The target was a HicA-like toxin, with this sequence: MPKRTEVIKKIEKAAKAHHMSFTIKRRGSNHDIYTLDGLMVPVGRHVEFTQRYAETVYKECETKLGKGWWR

The starting binder was a nanobody, numbered here sequentially along its chain: EVQLVESGGGLVQPGGSLRLSCAASGYTGSYLFMGWYRQAPGKGREFVAAIFDDGVTEYADSVKGRFTISRDNSKNTVYLQMNSLRAEDTAVYYCAANPLIPEPKTYWGQGTQVTVSS

Here is the predicted structure of the unmutated complex.
Amino acid sequence: MPKRTEVIKKIEKAAKAHHMSFTIKRRGSNHDIYTLDGLMVPVGRHVEFTQRYAETVYKECETKLGKGWWR
Amino acid sequence: EVQLVESGGGLVQPGGSLRLSCAASGYTGSYLFMGWYRQAPGKGREFVAAIFDDGVTEYADSVKGRFTISRDNSKNTVYLQMNSLRAEDTAVYYCAANPLIPEPKTYWGQGTQVTVSS
């Protein structure tokens, strides 16, 4: 199962390849909100990072990184 | 499943005003955020404004001072008051909402057209 840090790094690497930033925008009590070239991407802090959860986060990035980018 | 229905778009002259509404259904809990994005022809979808579960609002620099986001008492409807409209505000405006629980998924409306032209 992917770790939270691995999910974030994968998105960061793909964003860099597309000349976009992926940076934390807002920290909340149970989640962080990252921005990916203006797109808000919530990432949980106190949830188990199952493969399904990781894929949901990756799919949130598809409008900026491309359909299927994470496969 | 969350469904979002936008309304309030239209044709308006520069300097005019419009108010967009977005009604959410299919979820009874709180949303992490509700907000608005827009997409002009040939451009990517860009952030406009959001209201978070704690009531904090955020705006893109290009709309600060002209647009105001608000939410009704039910927290299922969000509004975008757009004042001092400019030609560059012409776009399809999409409502977005993210309930986060159970999963971090953003739901999108089908969009409403805003056209600012003389």

All structures and binding effects described here were computed, and none was measured.

## Mutant 1: Ser30Glu

Ser30, in the binder's CDR1, had no steady contact with the target. With glutamate there, predicted binding was about the same, and the starting sequence remained the working design. Glu30 made no lasting contact either, so its charge probably had nothing to act on.

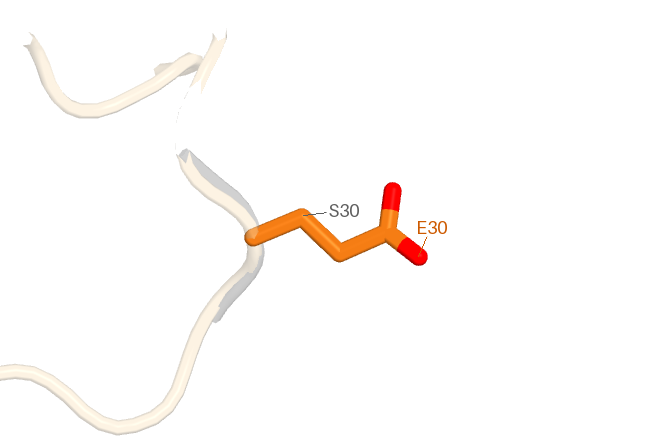
Ser30Glu, with the old side chain in gray and the new one in orange; target residues, blue in the close-ups, are too distant to appear here. Only one of the repeated predictions is pictured each time, with dashes for its possible hydrogen bonds; the description keeps to bonds found in a majority of the models.

## Mutant 2: Leu32Lys

Leu32, also in CDR1, lay against the target's strand residues His31, Ile33 and Pro42. The lysine mutant ranked lower and was dropped. It had no reliable modelled pose, but a likely explanation is that lysine fitted this largely nonpolar patch poorly and brought a charge that is costly to bury.

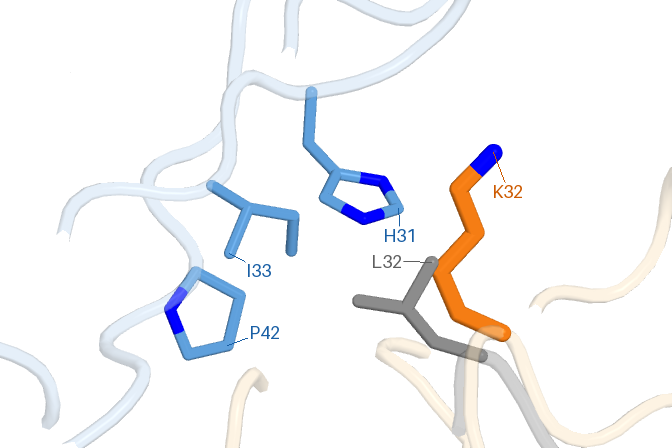
Leu32Lys beside target His31, Ile33 and Pro42.

## Mutant 3: Phe52Glu

The ring of CDR2's Phe52 rested on target Arg26, Ile33 and Met40. Replacing it with glutamate was computed to be unfavorable, so Phe52 stayed. The mutant could not be placed with confidence. Glutamate can pair with arginine, but that possibility apparently did not make up for losing a ring over isoleucine and methionine.

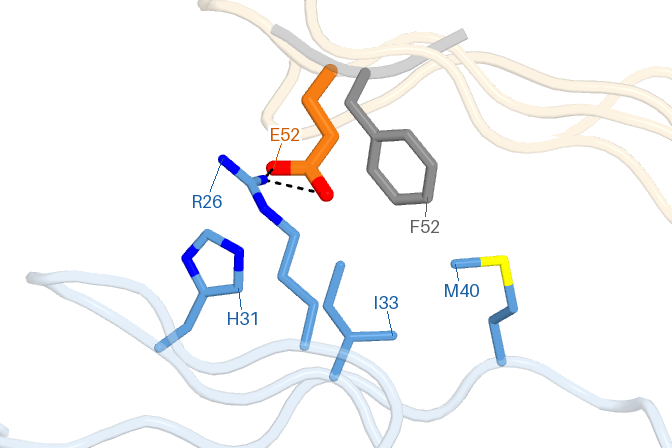
Phe52Glu with target Arg26, His31, Ile33 and Met40.

## Mutant 4: Phe33Tyr, Pro104Val and Thr106Asn

In CDR1, Phe33 touched target Met40 and Pro42. In CDR3, Pro104 sat against target Pro42, Tyr53 and Thr56, while Thr106 hydrogen-bonded to the helix residue Glu60 through both backbone and side chain. The triple mutant was a poorer predicted binder and was set aside. Its pose was uncertain. Losing proline's rigidity or threonine's bonding geometry could have mattered, but no single substitution could be blamed.

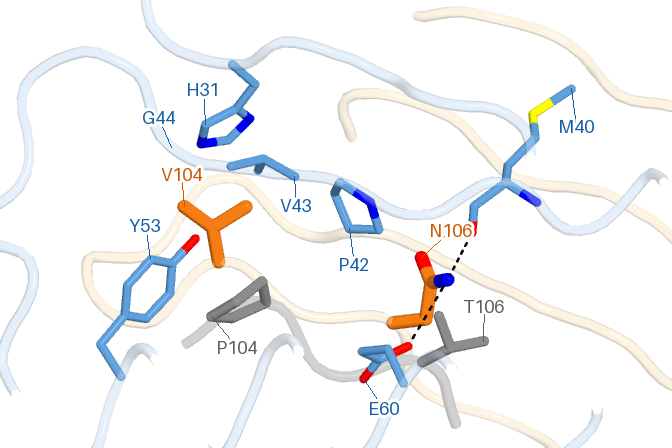
Pro104Val and Thr106Asn, with target residues including Pro42, Tyr53 and Glu60.

## Mutant 5: Glu103Asn

Glu103 in CDR3 formed a hydrogen bond with Thr56 on the target's helix. The asparagine mutant ranked about level with the working design and was not kept. Asn103 leaned on target Tyr53 instead, and the backbone of binder Ile101 gained a hydrogen bond to target His31, while binder Pro104 left Thr56. The loop seemed able to trade one set of contacts for another.

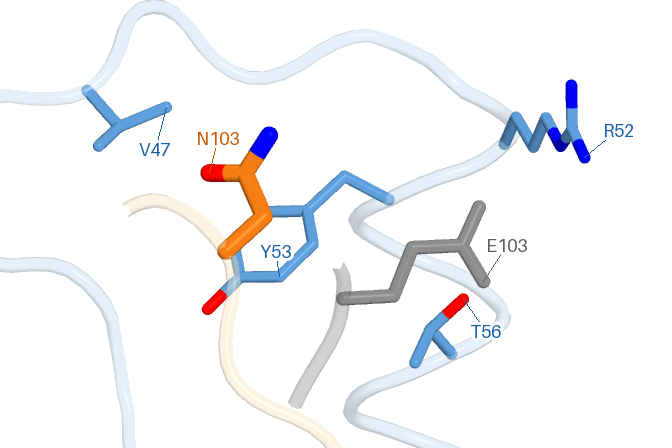
Glu103Asn near target Arg52, Tyr53 and Thr56.

## Mutant 6: Leu100Tyr

CDR3's Leu100 rested against target His31. Tyrosine left predicted binding essentially unchanged, and leucine was retained. Tyr100 touched target Asn30 and His31 and hydrogen-bonded to Asn30, while binder Pro104 again lost contact with target Thr56. The new bond may have added little because polar groups give up bonds to water when they pair with each other.

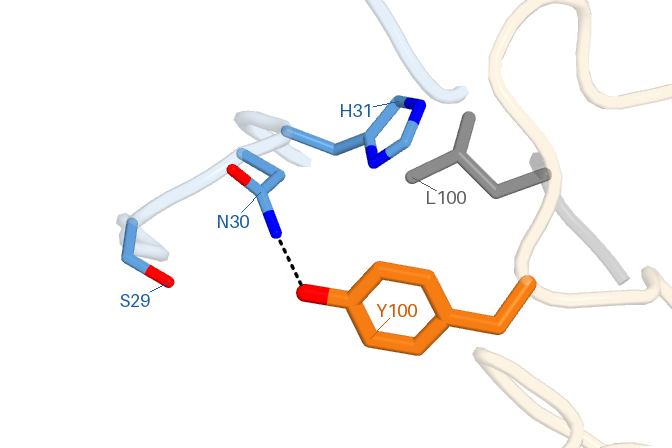
Leu100Tyr near target Ser29, Asn30 and His31, with the old binder laid onto the new pose.

## Mutant 7: Phe33Tyr, Thr57Leu and Asn98His

Binder Phe33 lay on target Met40 and Pro42, Thr57 in CDR2 had no steady contact, and Asn98 in CDR3 only grazed target Pro42 and Glu60. This mutant ranked higher and became the working design.

Tyr33 kept the Met40 contact, His98 settled against Pro42, and Leu57 made no steady contact. The backbones of binder Ile101 and Pro102 gained hydrogen bonds to target His31 and Tyr53, respectively, although binder Leu100 loosened from His31. A better-seated CDR3 might explain the gain, but the three substitutions could not be credited separately. Phe33Tyr had also been in mutant 4, so its companions evidently mattered.

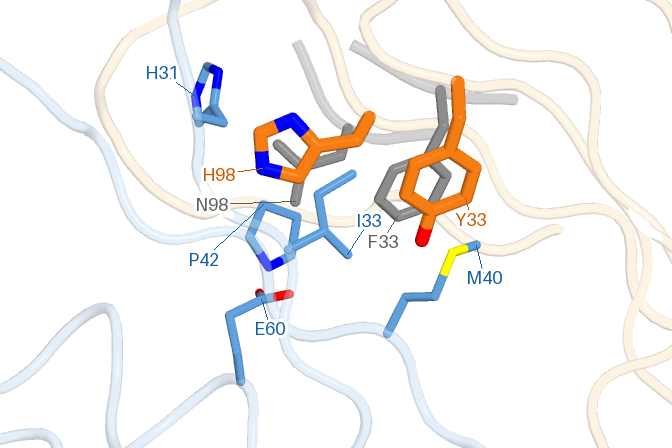
Phe33Tyr and Asn98His, with target residues including Met40, Pro42 and Glu60.

## Mutant 8: Leu32Val

Binder Leu32 still covered target His31, Ile33 and Pro42. With valine, the design was predicted to bind worse, and leucine stayed. No dependable pose emerged. Valine is nonpolar but shorter, so this result and the earlier lysine suggested that the patch called for leucine's reach as well as its hydrophobicity.

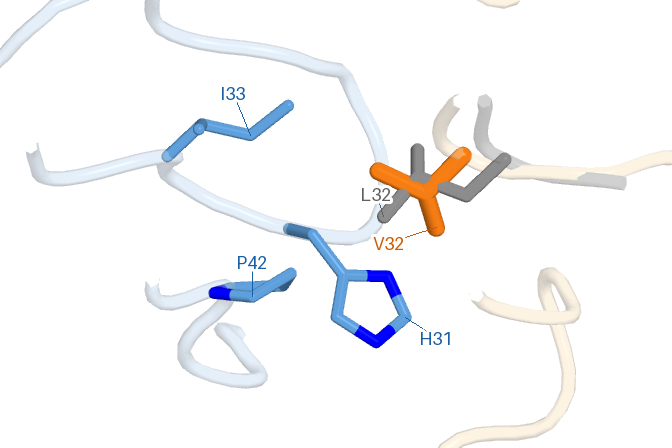
Leu32Val beside target His31, Ile33 and Pro42.

## Mutant 9: Ala50Trp, Leu100Gln and Pro102Tyr

Ala50 in CDR2 now only brushed target Met40, and binder Leu100 lightly touched target Asn30 and His31. The backbone of binder Pro102 hydrogen-bonded to target Tyr53. Predicted binding was far weaker for this combination, which was discarded. The model gave it no trustworthy pose. Tryptophan may have crowded Met40, or removing proline may have loosened CDR3, but the individual effects were not separable.

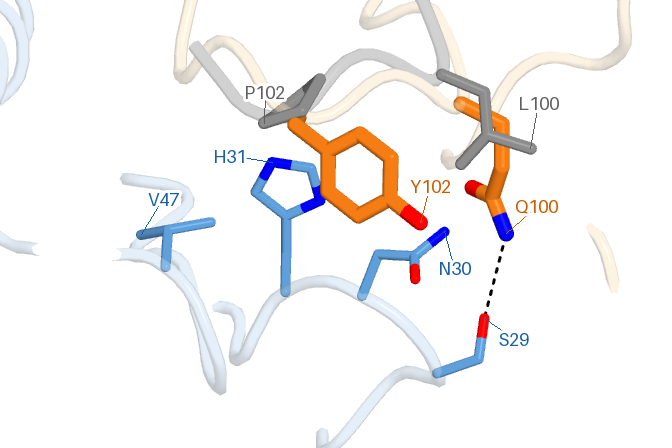
Pro102Tyr and Leu100Gln with target Ser29, Asn30, His31 and Val47.

## Mutant 10: Lys105Arg

Lys105 in CDR3 made only glancing contact with target Glu60. Arginine produced no clear change in rank and was not carried forward. It merely skimmed target Thr56 and Glu60, without forming a salt bridge. The backbone bonds from binder Ile101 and Pro102 disappeared at no evident cost, suggesting that they were not essential.

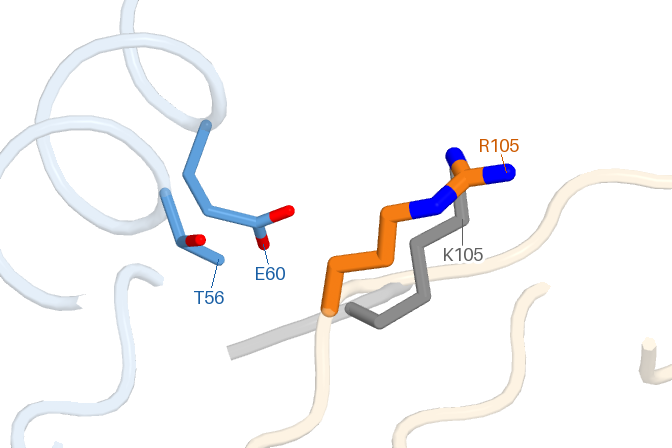
Lys105Arg near target Thr56 and Glu60.

## Mutant 11: Pro99Leu

Pro99 in CDR3 had no steady contact with the target. The leucine mutant was a better predicted binder and took over as the working design.

Leu99 made no steady contact either, but other binder residues shifted. Framework Phe47 gained a backbone-to-backbone hydrogen bond with Gly38 in a target loop, His98 reached target Glu60, and Leu100 returned to target His31. The Ile101 and Pro102 backbone bonds were lost, as was Leu32's contact with target Ile33. Proline restricts the backbone, so the benefit may have come indirectly from letting CDR3 settle differently.

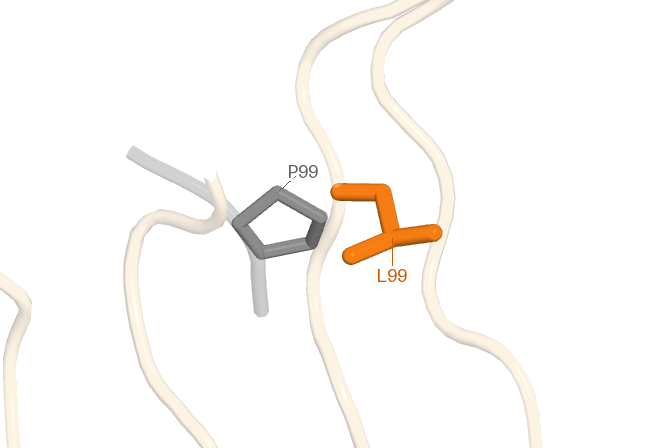
Pro99Leu, with no target residue close enough to be drawn.

## Mutant 12: Tyr33Trp

Binder Tyr33 rested on target Met40. Tryptophan was computed to be unfavorable and was not adopted. Trp33 still touched Met40, and binder Leu32 regained target Ile33. However, the binder lost the Phe47 bond to Gly38, the His98 contact with Glu60 and the packing of Glu58 against Lys25. The larger ring probably nudged the binder out of its closest fit.

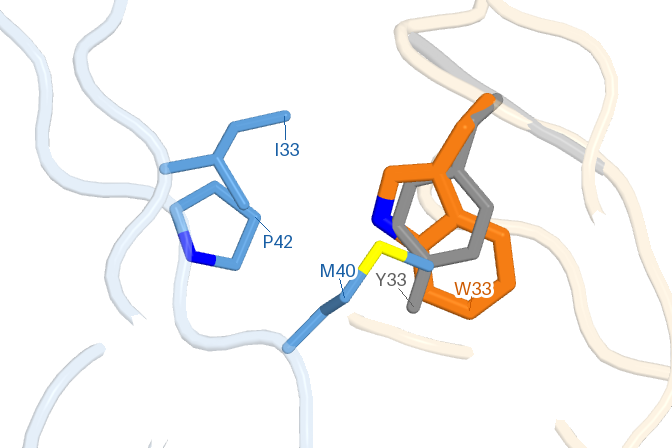
Tyr33Trp with target Ile33, Met40 and Pro42.

## Mutant 13: Phe52Tyr

Binder Phe52 lay across target Arg26, Ile33 and Met40. With tyrosine, the mutant was predicted to bind about as well, and the working design kept phenylalanine. Tyr52 touched the same residues, while binder Leu32 regained target Ile33 and binder His98 lost target Glu60. The ring appeared to do the work, with room for a hydroxyl but no reward for it.

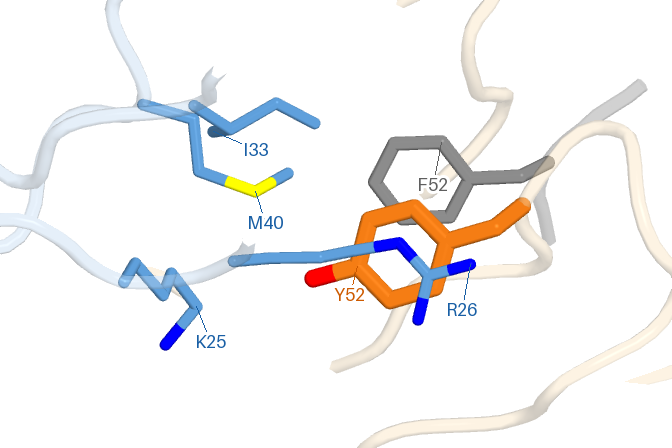
Phe52Tyr with target Lys25, Arg26, Ile33 and Met40.

## Mutant 14: Thr106Lys

Binder Thr106 held target Glu60 through backbone and side-chain hydrogen bonds. The lysine mutant ranked far lower and was rejected. It yielded no convincing pose, despite placing a positive charge near a glutamate. Threonine's short side chain probably offered a close-range geometry that long, flexible lysine could not reproduce. Mutant 4, which had asparagine here among other substitutions, was consistent with this reading.

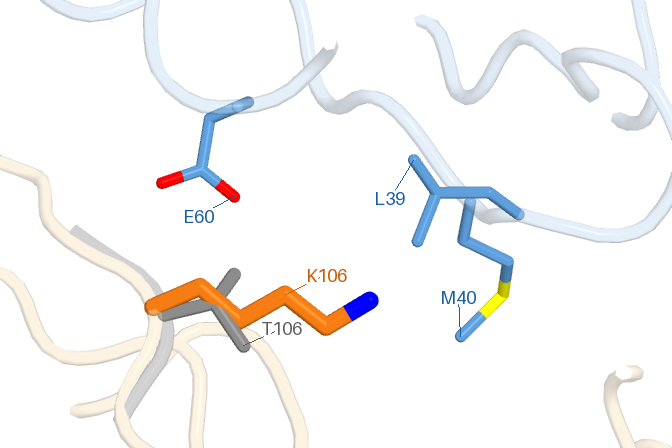
Thr106Lys near target Leu39, Met40 and Glu60, with the mutant laid onto the earlier design's pose.

## Mutant 15: Tyr33Gln

Binder Tyr33 lay against the side of the target that carries Met40, touching that residue. Glutamine made the design a far poorer predicted binder, so tyrosine stayed. The pose could not be established. A flexible amide probably covered methionine less well than a flat ring, and together with the tryptophan result this pointed to a single aromatic ring as the best fit tried.

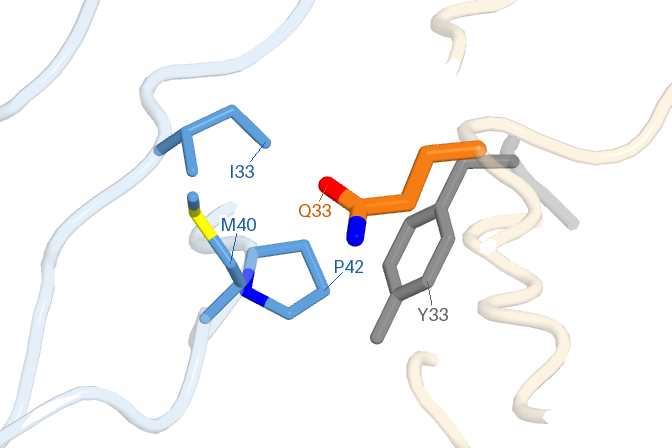
Tyr33Gln with target Ile33, Met40 and Pro42.

## Mutant 16: Phe52Gln

Binder Phe52 continued to span target Arg26, Ile33 and Met40. With glutamine, predicted binding was much weaker, and the substitution was dropped. This mutant also lacked a reliable pose. Neutral glutamine and charged glutamate had both fared poorly while tyrosine was tolerated, so loss of the ring was a likelier cause than charge.

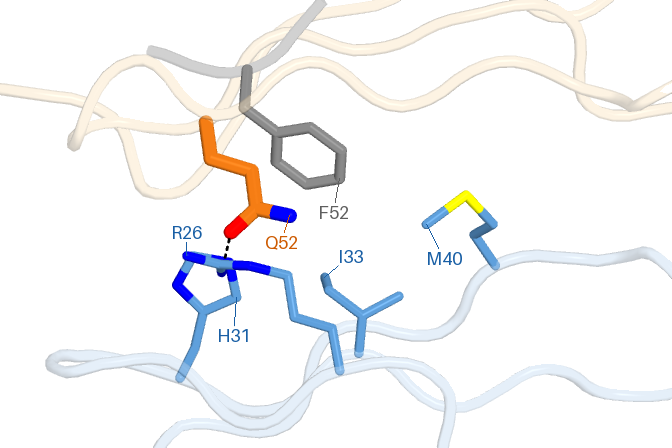
Phe52Gln with target Arg26, His31, Ile33 and Met40.

## Mutant 17: Glu58Leu

Glu58 in CDR2 lay against target Lys25 and formed a salt bridge with it. The leucine mutant was predicted to bind far better and became the working design.

Leu58 gave up the salt bridge but nestled against both Lys25 and Arg26, while binder Glu103 and Pro104 gained packing contacts with target Thr56. Lysine and arginine have hydrocarbon stems beneath their charged tips. Covering those stems may have been worth more than the ion pair, since water weakens salt bridges near a protein's surface.

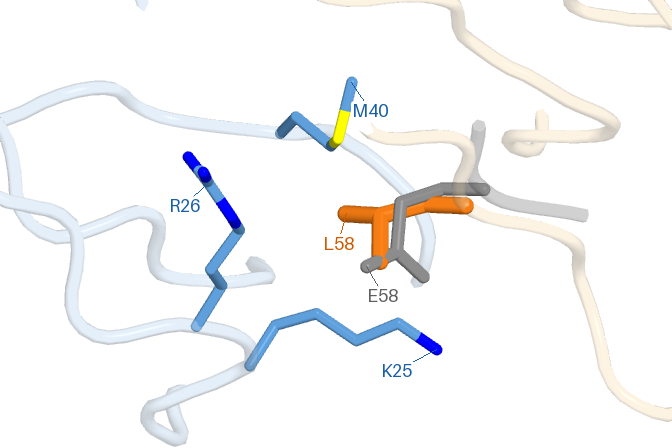
Glu58Leu with target Lys25, Arg26 and Met40.

## The final design

Mutant 17 was the best design overall, carrying Phe33Tyr, Thr57Leu, Glu58Leu, Asn98His and Pro99Leu. It ranked far higher than the starting nanobody, and its interface was predicted with confidence.

Its sequence was: EVQLVESGGGLVQPGGSLRLSCAASGYTGSYLYMGWYRQAPGKGREFVAAIFDDGVLLYADSVKGRFTISRDNSKNTVYLQMNSLRAEDTAVYYCAAHLLIPEPKTYWGQGTQVTVSS

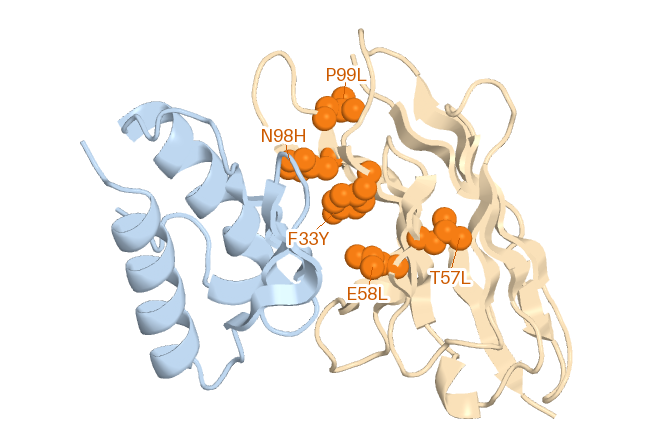
The whole final complex, with the target in pale blue, the binder in pale orange and the side chains that differ from the start as orange spheres.

## What the target wants from a binder

The predictions favored well-fitted, largely nonpolar cover for the target's strands. That meant leucine at binder position 32 against His31 and Pro42, a single aromatic ring at 33 on Met40, and phenylalanine or tyrosine at 52 over Ile33 and Met40. Beside target Lys25 and Arg26, leucine at 58 was preferred to a complementary charge, although binder Asp54 kept its salt bridge to Arg26.

Along the target's helix, the favored design had Thr106 hydrogen-bonded to Glu60, Pro104 against Tyr53 and Thr56, and His98 between Pro42 and Glu60. Leucine was preferred to proline at binder position 99, apparently for its effect on the loop. Framework residues Tyr37, Arg45, Phe47 and Trp108 engaged target Gly38 to Met40 and Lys64, but were never varied. Binder positions 30, 100, 103 and 105 each tolerated the single substitution tested there.

The predictions argued against lysine or the shorter valine at binder position 32, glutamine or the bulkier tryptophan at 33, polar replacements lacking the ring at 52, and lysine at 106.